Q: The target is a TfoX/Sxy family DNA transformation protein from Undibacterium.

Target sequence: MTHPEKLSGLGPKSLQMLAAIGITSTSAFLAADVYVLYAQLKARFPATSLNMLYAMIGAQENRHWITVKQERRTEILLKLDQMGLAPRK

Starting minibinder: SRERFLRLFRYYYRRDPRLTLRVLIDFAKRRGDAAAYDFAVDLLRRGGTGYPPETVMAAFFDDDDEEGQRAFIRRLAAA

Predicted structure:
Amino acid sequence: MTHPEKLSGLGPKSLQMLAAIGITSTSAFLAADVYVLYAQLKARFPATSLNMLYAMIGAQENRHWITVKQERRTEILLKLDQMGLAPRK
Amino acid sequence: SRERFLRLFRYYYRRDPRLTLRVLIDFAKRRGDAAAYDFAVDLLRRGGTGYPPETVMAAFFDDDDEEGQRAFIRRLAAA
């Protein structure tokens, strides 16, 4: 049974990227670990922006991704660094 | 510098938000930045309202993205 719910902060382009890695339902997305999804997106699309990770976090937490970026950037980058996924300059 | 870029961004965004947002959409598209692309499209529909210019700028440009910041200003100045 599927509940058709609008995911806050995930627009058409973001949803296309998620579909490309097999995430095609709201329930599958909400059950996923966003850091695992980000790793999968980077593997498929090497240019994937950190903004995509902020957007996925915001969608699971019902917060706009700009707010997530502004308030939690350091926390999130630290976690990515621990996973070997931190962005390089 | 960050402060100079913000002053220029704010100037263009206030004078012509539609043009500024169309250029931002193009930058997000070229970068593969889906979240920024969708955000700029939504802002364009709203006529550029709902967020201060510094928030919009921060969505598209990190402080250390000097090349992107310069390319963006040159694109706007030429338009």

A: All structures and binding effects here are computed predictions, not experimental measurements.

Q: Binder R31 grazes target A47, and binder A35 rests against target N51 and W65. What's the binding verdict on R31L with A35K?

A: Very unfavorable: much weaker predicted binding. No reliable pose emerges, so the starting design remains the parent, the base for the next variant. Lysine may be too large for the alanine's space, but either mutation could be responsible.

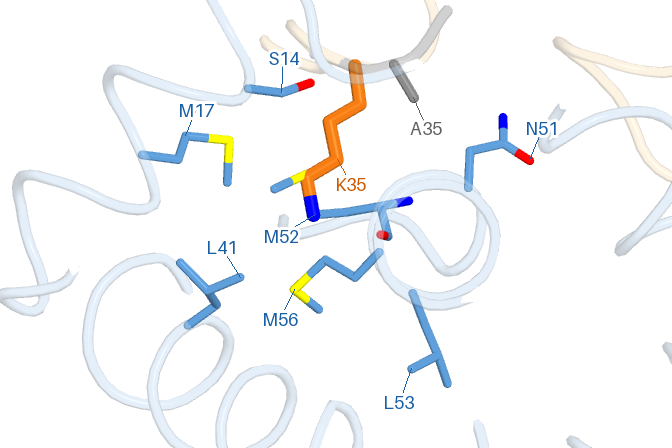
A35K overlaid on the parent's pose near target M17, N51 and M52, with the old side chain gray, the new one orange and target residues blue. In every panel, a dashed line is a polar contact in that particular model; the discussion ignores those that don't recur across predictions.

Q: Binder Y37, in helix 3, leans on target K13, while binder M57 has no lasting target contact. Any binding penalty from Y37D with M57F?

A: None; it's a predicted bonus, and this variant becomes the parent. D37 still lies against target K13 and adds a salt bridge, although binder K29 now brings a positive charge near that lysine. F57 makes no steady contact. The salt bridge is a plausible cause, but the mutations aren't separated.

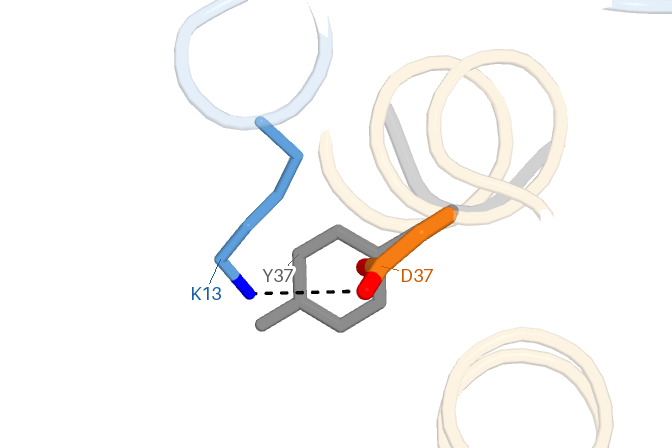
Y37D beside target K13.

Q: Binder D33, in a loop, nestles against target S49 and N51 and hydrogen-bonds to both. How would you characterise the impact of D33I on the bound state?

A: The modelled bound state is greatly destabilised, and the parent stays. The binder can't be placed with confidence, probably because isoleucine's side chain cannot supply those hydrogen bonds.

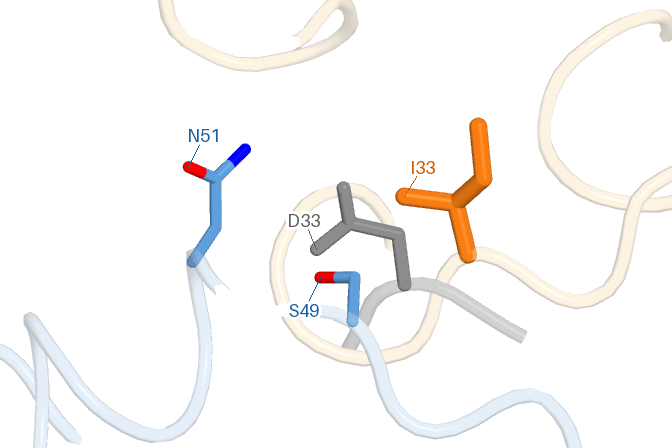
D33I beside target S49 and N51.

Q: Binder D38, in helix 3, hydrogen-bonds to the target backbone at G11, K13 and S14, and to the S14 side chain. What's the effect of D38A, together with D33T at the contact with target S49 and N51?

A: Negative, and strongly so in the prediction. There is no dependable pose, and neither mutation is kept. Removing both carboxylates likely dismantles two polar anchors at once.

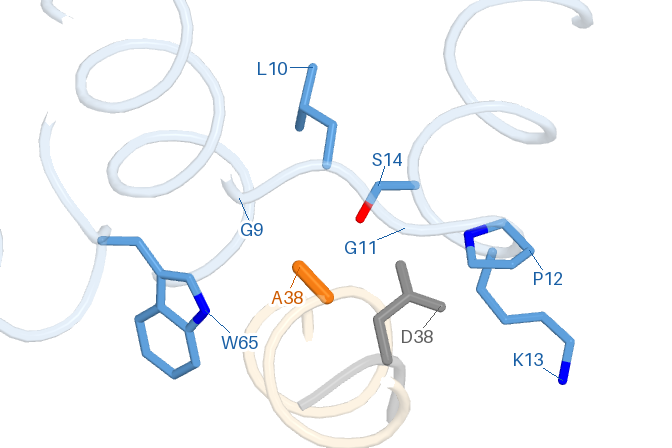
D38A overlaid on the parent's pose near target G11, K13 and S14.

Q: Binder loop residue Y51 hydrogen-bonds to target H64. What's the verdict on Y51Q with D33L, which again replaces the partner of target S49 and N51?

A: Unfavorable: binding is expected to be far weaker, so the parent stands. No convincing complex forms. Leucine presumably shares isoleucine's inability to make the aspartate's bonds, while Y51Q's part is unknown.

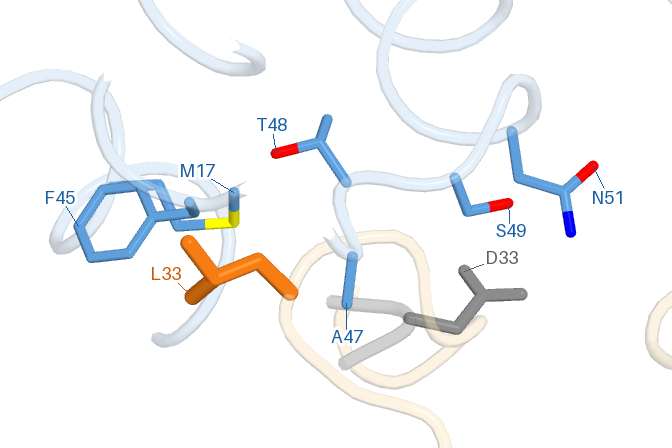
D33L overlaid on the parent's pose near target A47, S49 and N51.

Q: D33E keeps the binder's charge beside target S49 and N51, and A35G removes the methyl touching target N51 and W65. Any penalty from the pair?

A: Yes, a predicted penalty, and both are dropped. The pose shifts: E33 touches target S49 without the hydrogen bonds, and G35 only brushes target M17. New contacts appear, including a hydrogen bond from binder D42 to target H64, but binder D37 loses its salt bridge. Glutamate may be too long, or glycine may loosen helix 3 and its packing.

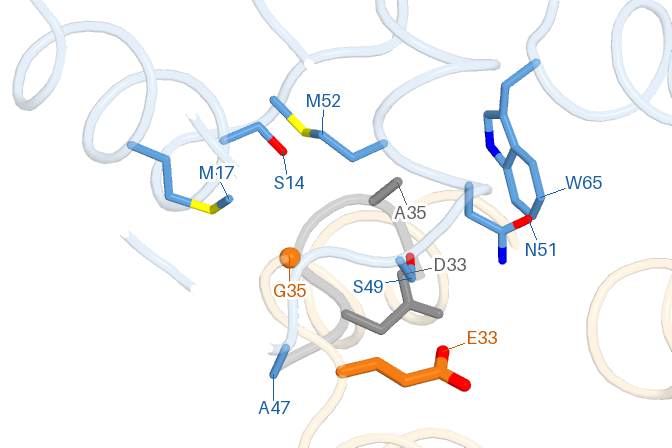
D33E and A35G among target M17, S49, N51 and W65.

Q: Binder D38 holds the target backbone around K13, and the backbone of binder A58, in helix 4, hydrogen-bonds to target K69. What do D38K and A58L do to the bound state?

A: They severely destabilise it in the model, leaving the parent in place. The pose is uncertain. Lysine cannot accept hydrogen bonds from backbone amides and may repel target K13, though A58L could also contribute.

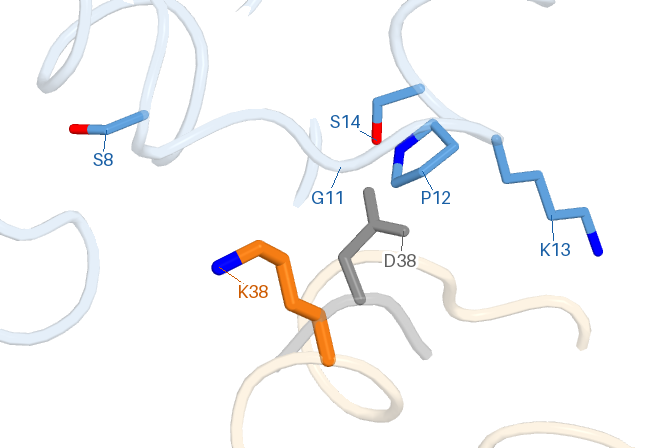
D38K near target G11, P12, K13 and S14.

Q: What's the effect of D38I alone, at that same backbone contact?

A: Negative, by a wide computed margin, so it isn't retained. This single mutation leaves no trustworthy pose. The target's G11 to S14 stretch leads into a helix, where exposed amides typically welcome a carboxylate, which would explain why a hydrocarbon is such a poor substitute.

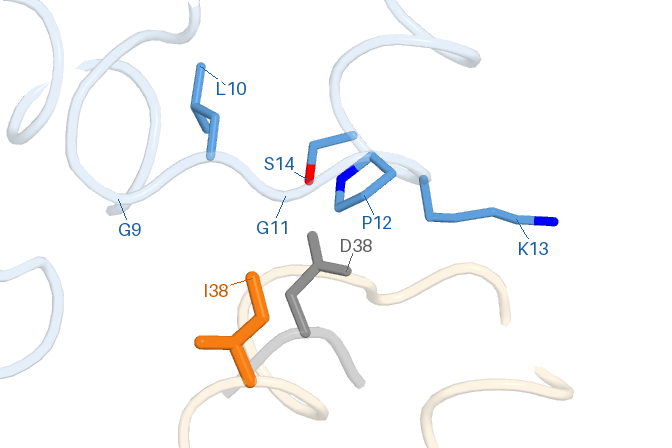
D38I near target G11, P12, K13 and S14.

Q: Binder D37 forms a salt bridge with target K13, and binder A58 bonds through its backbone to target K69. What's the verdict on D37F with A58S?

A: Unfavorable: weaker predicted binding, and no change of parent. S58 preserves the backbone bond. F37 touches target K13 but cannot pair with its charge, which is the likelier cost, even though binder K29 no longer sits close to that lysine.

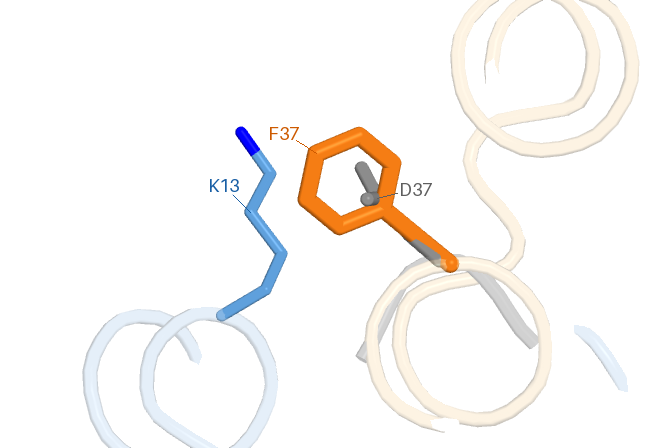
D37F beside target K13.

Q: Binder G32, in a loop, just skims target A47. Any binding penalty from G32L?

A: Yes, a large predicted one, so glycine stays. L32 gains packing against target F45 and A47, while binder A34 loses contact with target M17. The branched side chain may disturb the neighbouring fit, but the contacts don't explain so large a drop.

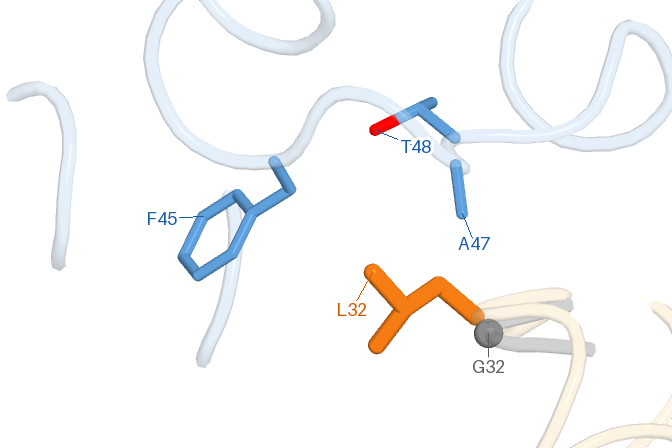
G32L near target F45, A47 and T48.

Q: How would you characterise the impact of G32Q, at that same light contact with target A47?

A: The modelled bound state is stabilised, and this is the new parent. Q32 settles against target A47 without engaging target F45 as leucine does. A flexible side chain with a polar tip may add contact without disturbing its neighbours.

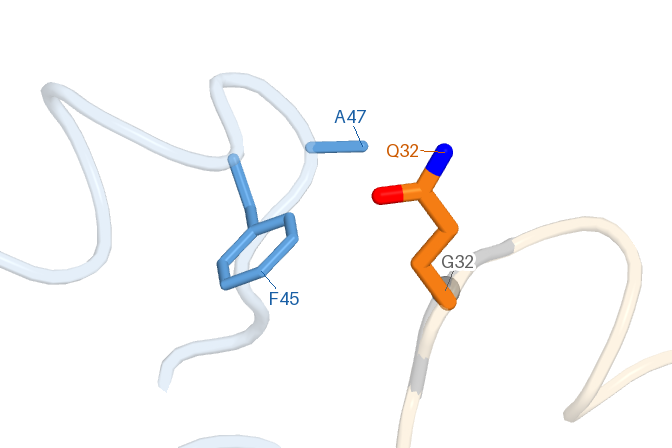
G32Q near target F45 and A47.

Q: Binder F39 lies against target H64, W65 and I66. Binder A59 also touches target W65 and I66, with backbone bonds to target N51 and K69. What's the effect of F39Y with A59E?

A: Negative, with a steep predicted loss, and both are discarded. No clear pose is found. Adding a hydroxyl and a larger, charged side chain probably suits this snug, largely hydrophobic patch poorly, though their shares can't be separated.

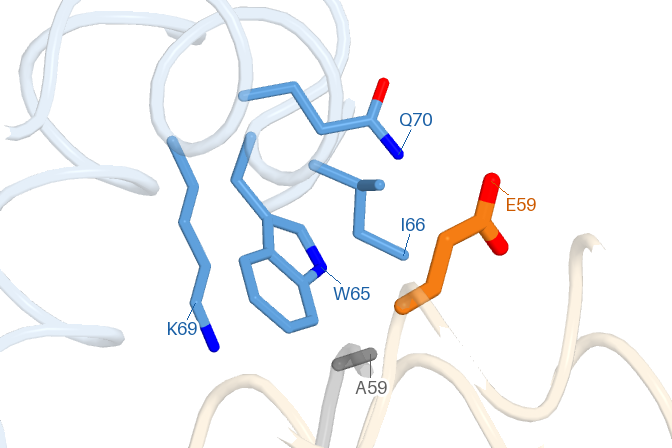
A59E among target W65, I66, K69 and Q70.

Q: Binder Y51 now only brushes target H64, and binder loop residue D62 forms salt bridges with target K69 and R73. What's the verdict on Y51I with D62S?

A: Very unfavorable: much weaker computed binding, so the parent holds. Neither new residue keeps a steady target contact. Losing the salt bridges seems the likelier cause, but the tyrosine may matter too.

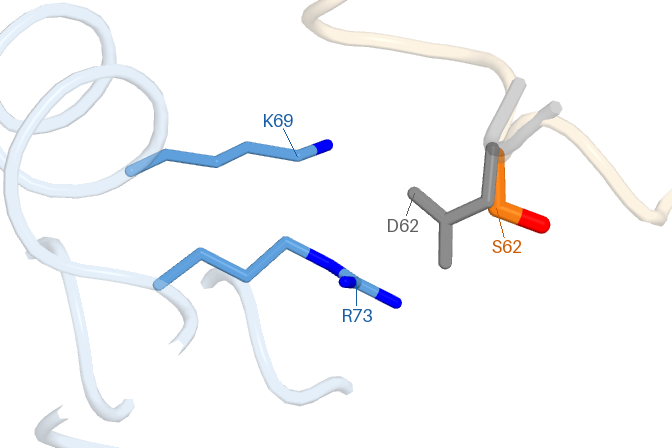
D62S near target K69 and R73.

Q: Binder Q32 rests on target A47, and binder A34, in helix 3, fits against target K13 and M17. Any penalty from Q32G with A34T?

A: Yes, a heavy one in the prediction, and neither carries forward. G32 loses contact with the target. T34 touches target K13 and hydrogen-bonds to target S14, but binder D38 loses its packing and backbone bond with target K13. Threonine may crowd that anchor, on top of the cost of undoing G32Q.

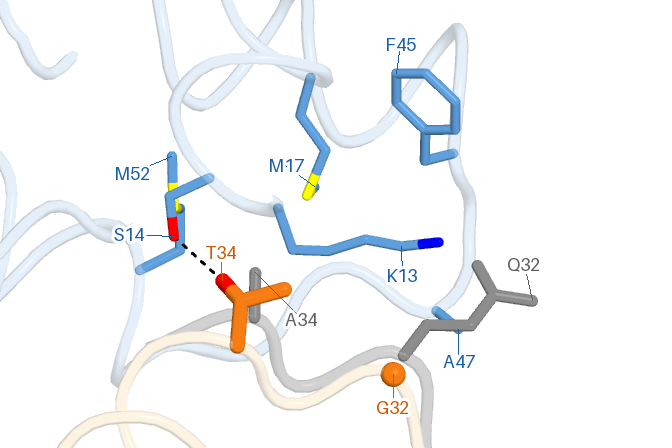
A34T and Q32G among target K13, S14, M17 and A47.

Q: How does D37L alone, replacing the binder's salt bridge partner for target K13, affect the bound state?

A: It is predicted to be strongly destabilised, so aspartate stays. L37 touches target K13 without a salt bridge. Binder Y51 gains a hydrogen bond to target H64, while binder A34 loses target M17. Alongside the tyrosine and phenylalanine results, this suggests that charge matters more than packing alone here.

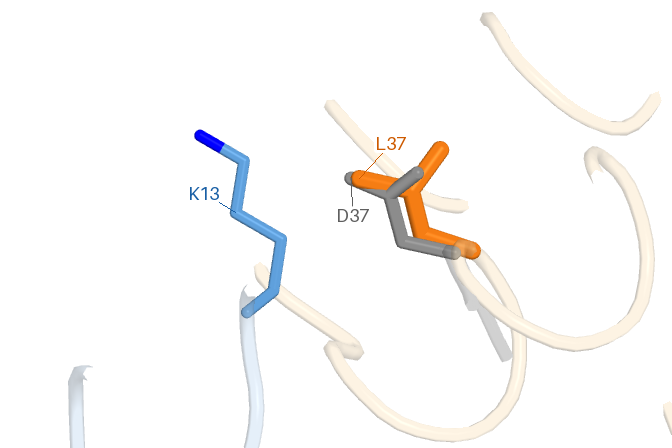
D37L beside target K13.

Q: Binder R31, in helix 2, makes only glancing contact with target A47. What's the effect of R31L by itself?

A: Negative, sharply so in the model, and the parent is unchanged. L31 has no steady target contact. Binder T55 and A58 gain packing, but binder A34 loses target M17 and binder A59 loses its backbone bond to target K69. Arginine's own contact doesn't explain this; it may support the binder's shape.

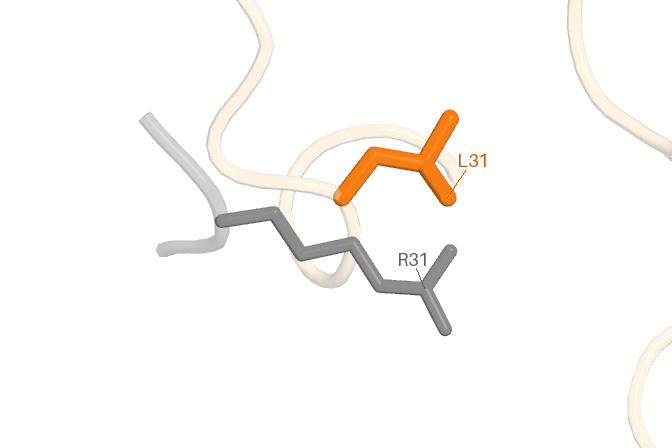
R31L, with no target residue close enough to be drawn.

Q: Binder K29, in helix 2, sits near the like charge of target K13, and binder T55, in helix 4, grazes target I66 and Q70. What's the verdict on K29E with T55Q?

A: Favorable: stronger predicted binding, and both are kept. E29 forms a salt bridge with target K13, while binder Q55 and Y51 pack against target I66. Backbone bonds from binder A58 to target K69 and binder A59 to target N51 are lost. Turning repulsion into attraction plausibly helps, as may the added packing, but neither mutation is isolated.

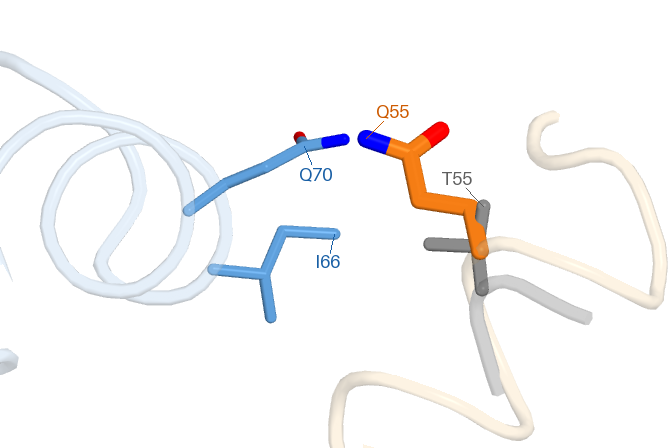
T55Q near target I66 and Q70.

Q: Which design is best overall?

A: The one carrying K29E, G32Q, Y37D, T55Q and M57F. It is predicted to bind far better than the start, with a confidently modelled interface.

Its sequence: SRERFLRLFRYYYRRDPRLTLRVLIDFAERRQDAAADDFAVDLLRRGGTGYPPEQVFAAFFDDDDEEGQRAFIRRLAAA

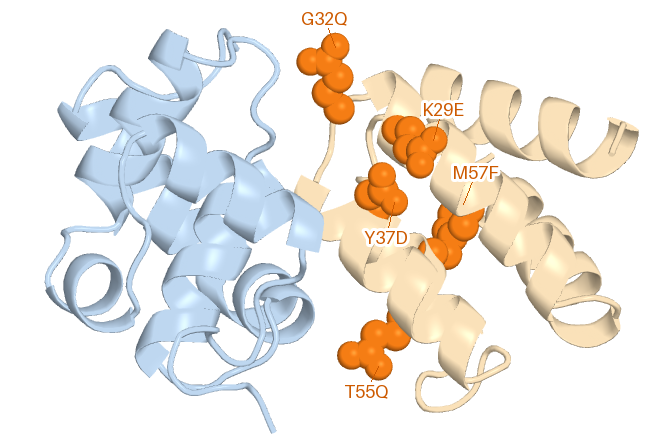
The whole final complex, with the target pale blue, the binder pale orange and side chains that differ from the start as orange spheres.

Q: What does this target want from a binder?

A: The predictions favor two aspartate anchors: binder D38 against the target backbone at G11, K13 and S14, and binder D33 against target S49 and N51. Every variant replacing either fares worse. They also favor acids facing the target's positive charges, with binder D37 and E29 at target K13, and binder D62 at target K69 and R73.

Around target W65 and I66, the favored design places binder F39, small alanines at 35 and 59, and Y51 and Q55. It also keeps binder A34 small beside target K13 and M17. Support for these positions, and for binder E29 and D62, comes from contacts and paired mutations, so it is less certain. Single mutations favor glutamine at binder position 32 and arginine at 31.

The predictions argue against hydrophobic replacements for the binder's interface aspartates, leucine at 31 or 32, and probably bulk or charge at the closely packed alanines. An added contact appears worthwhile only when the neighbouring anchors stay in place.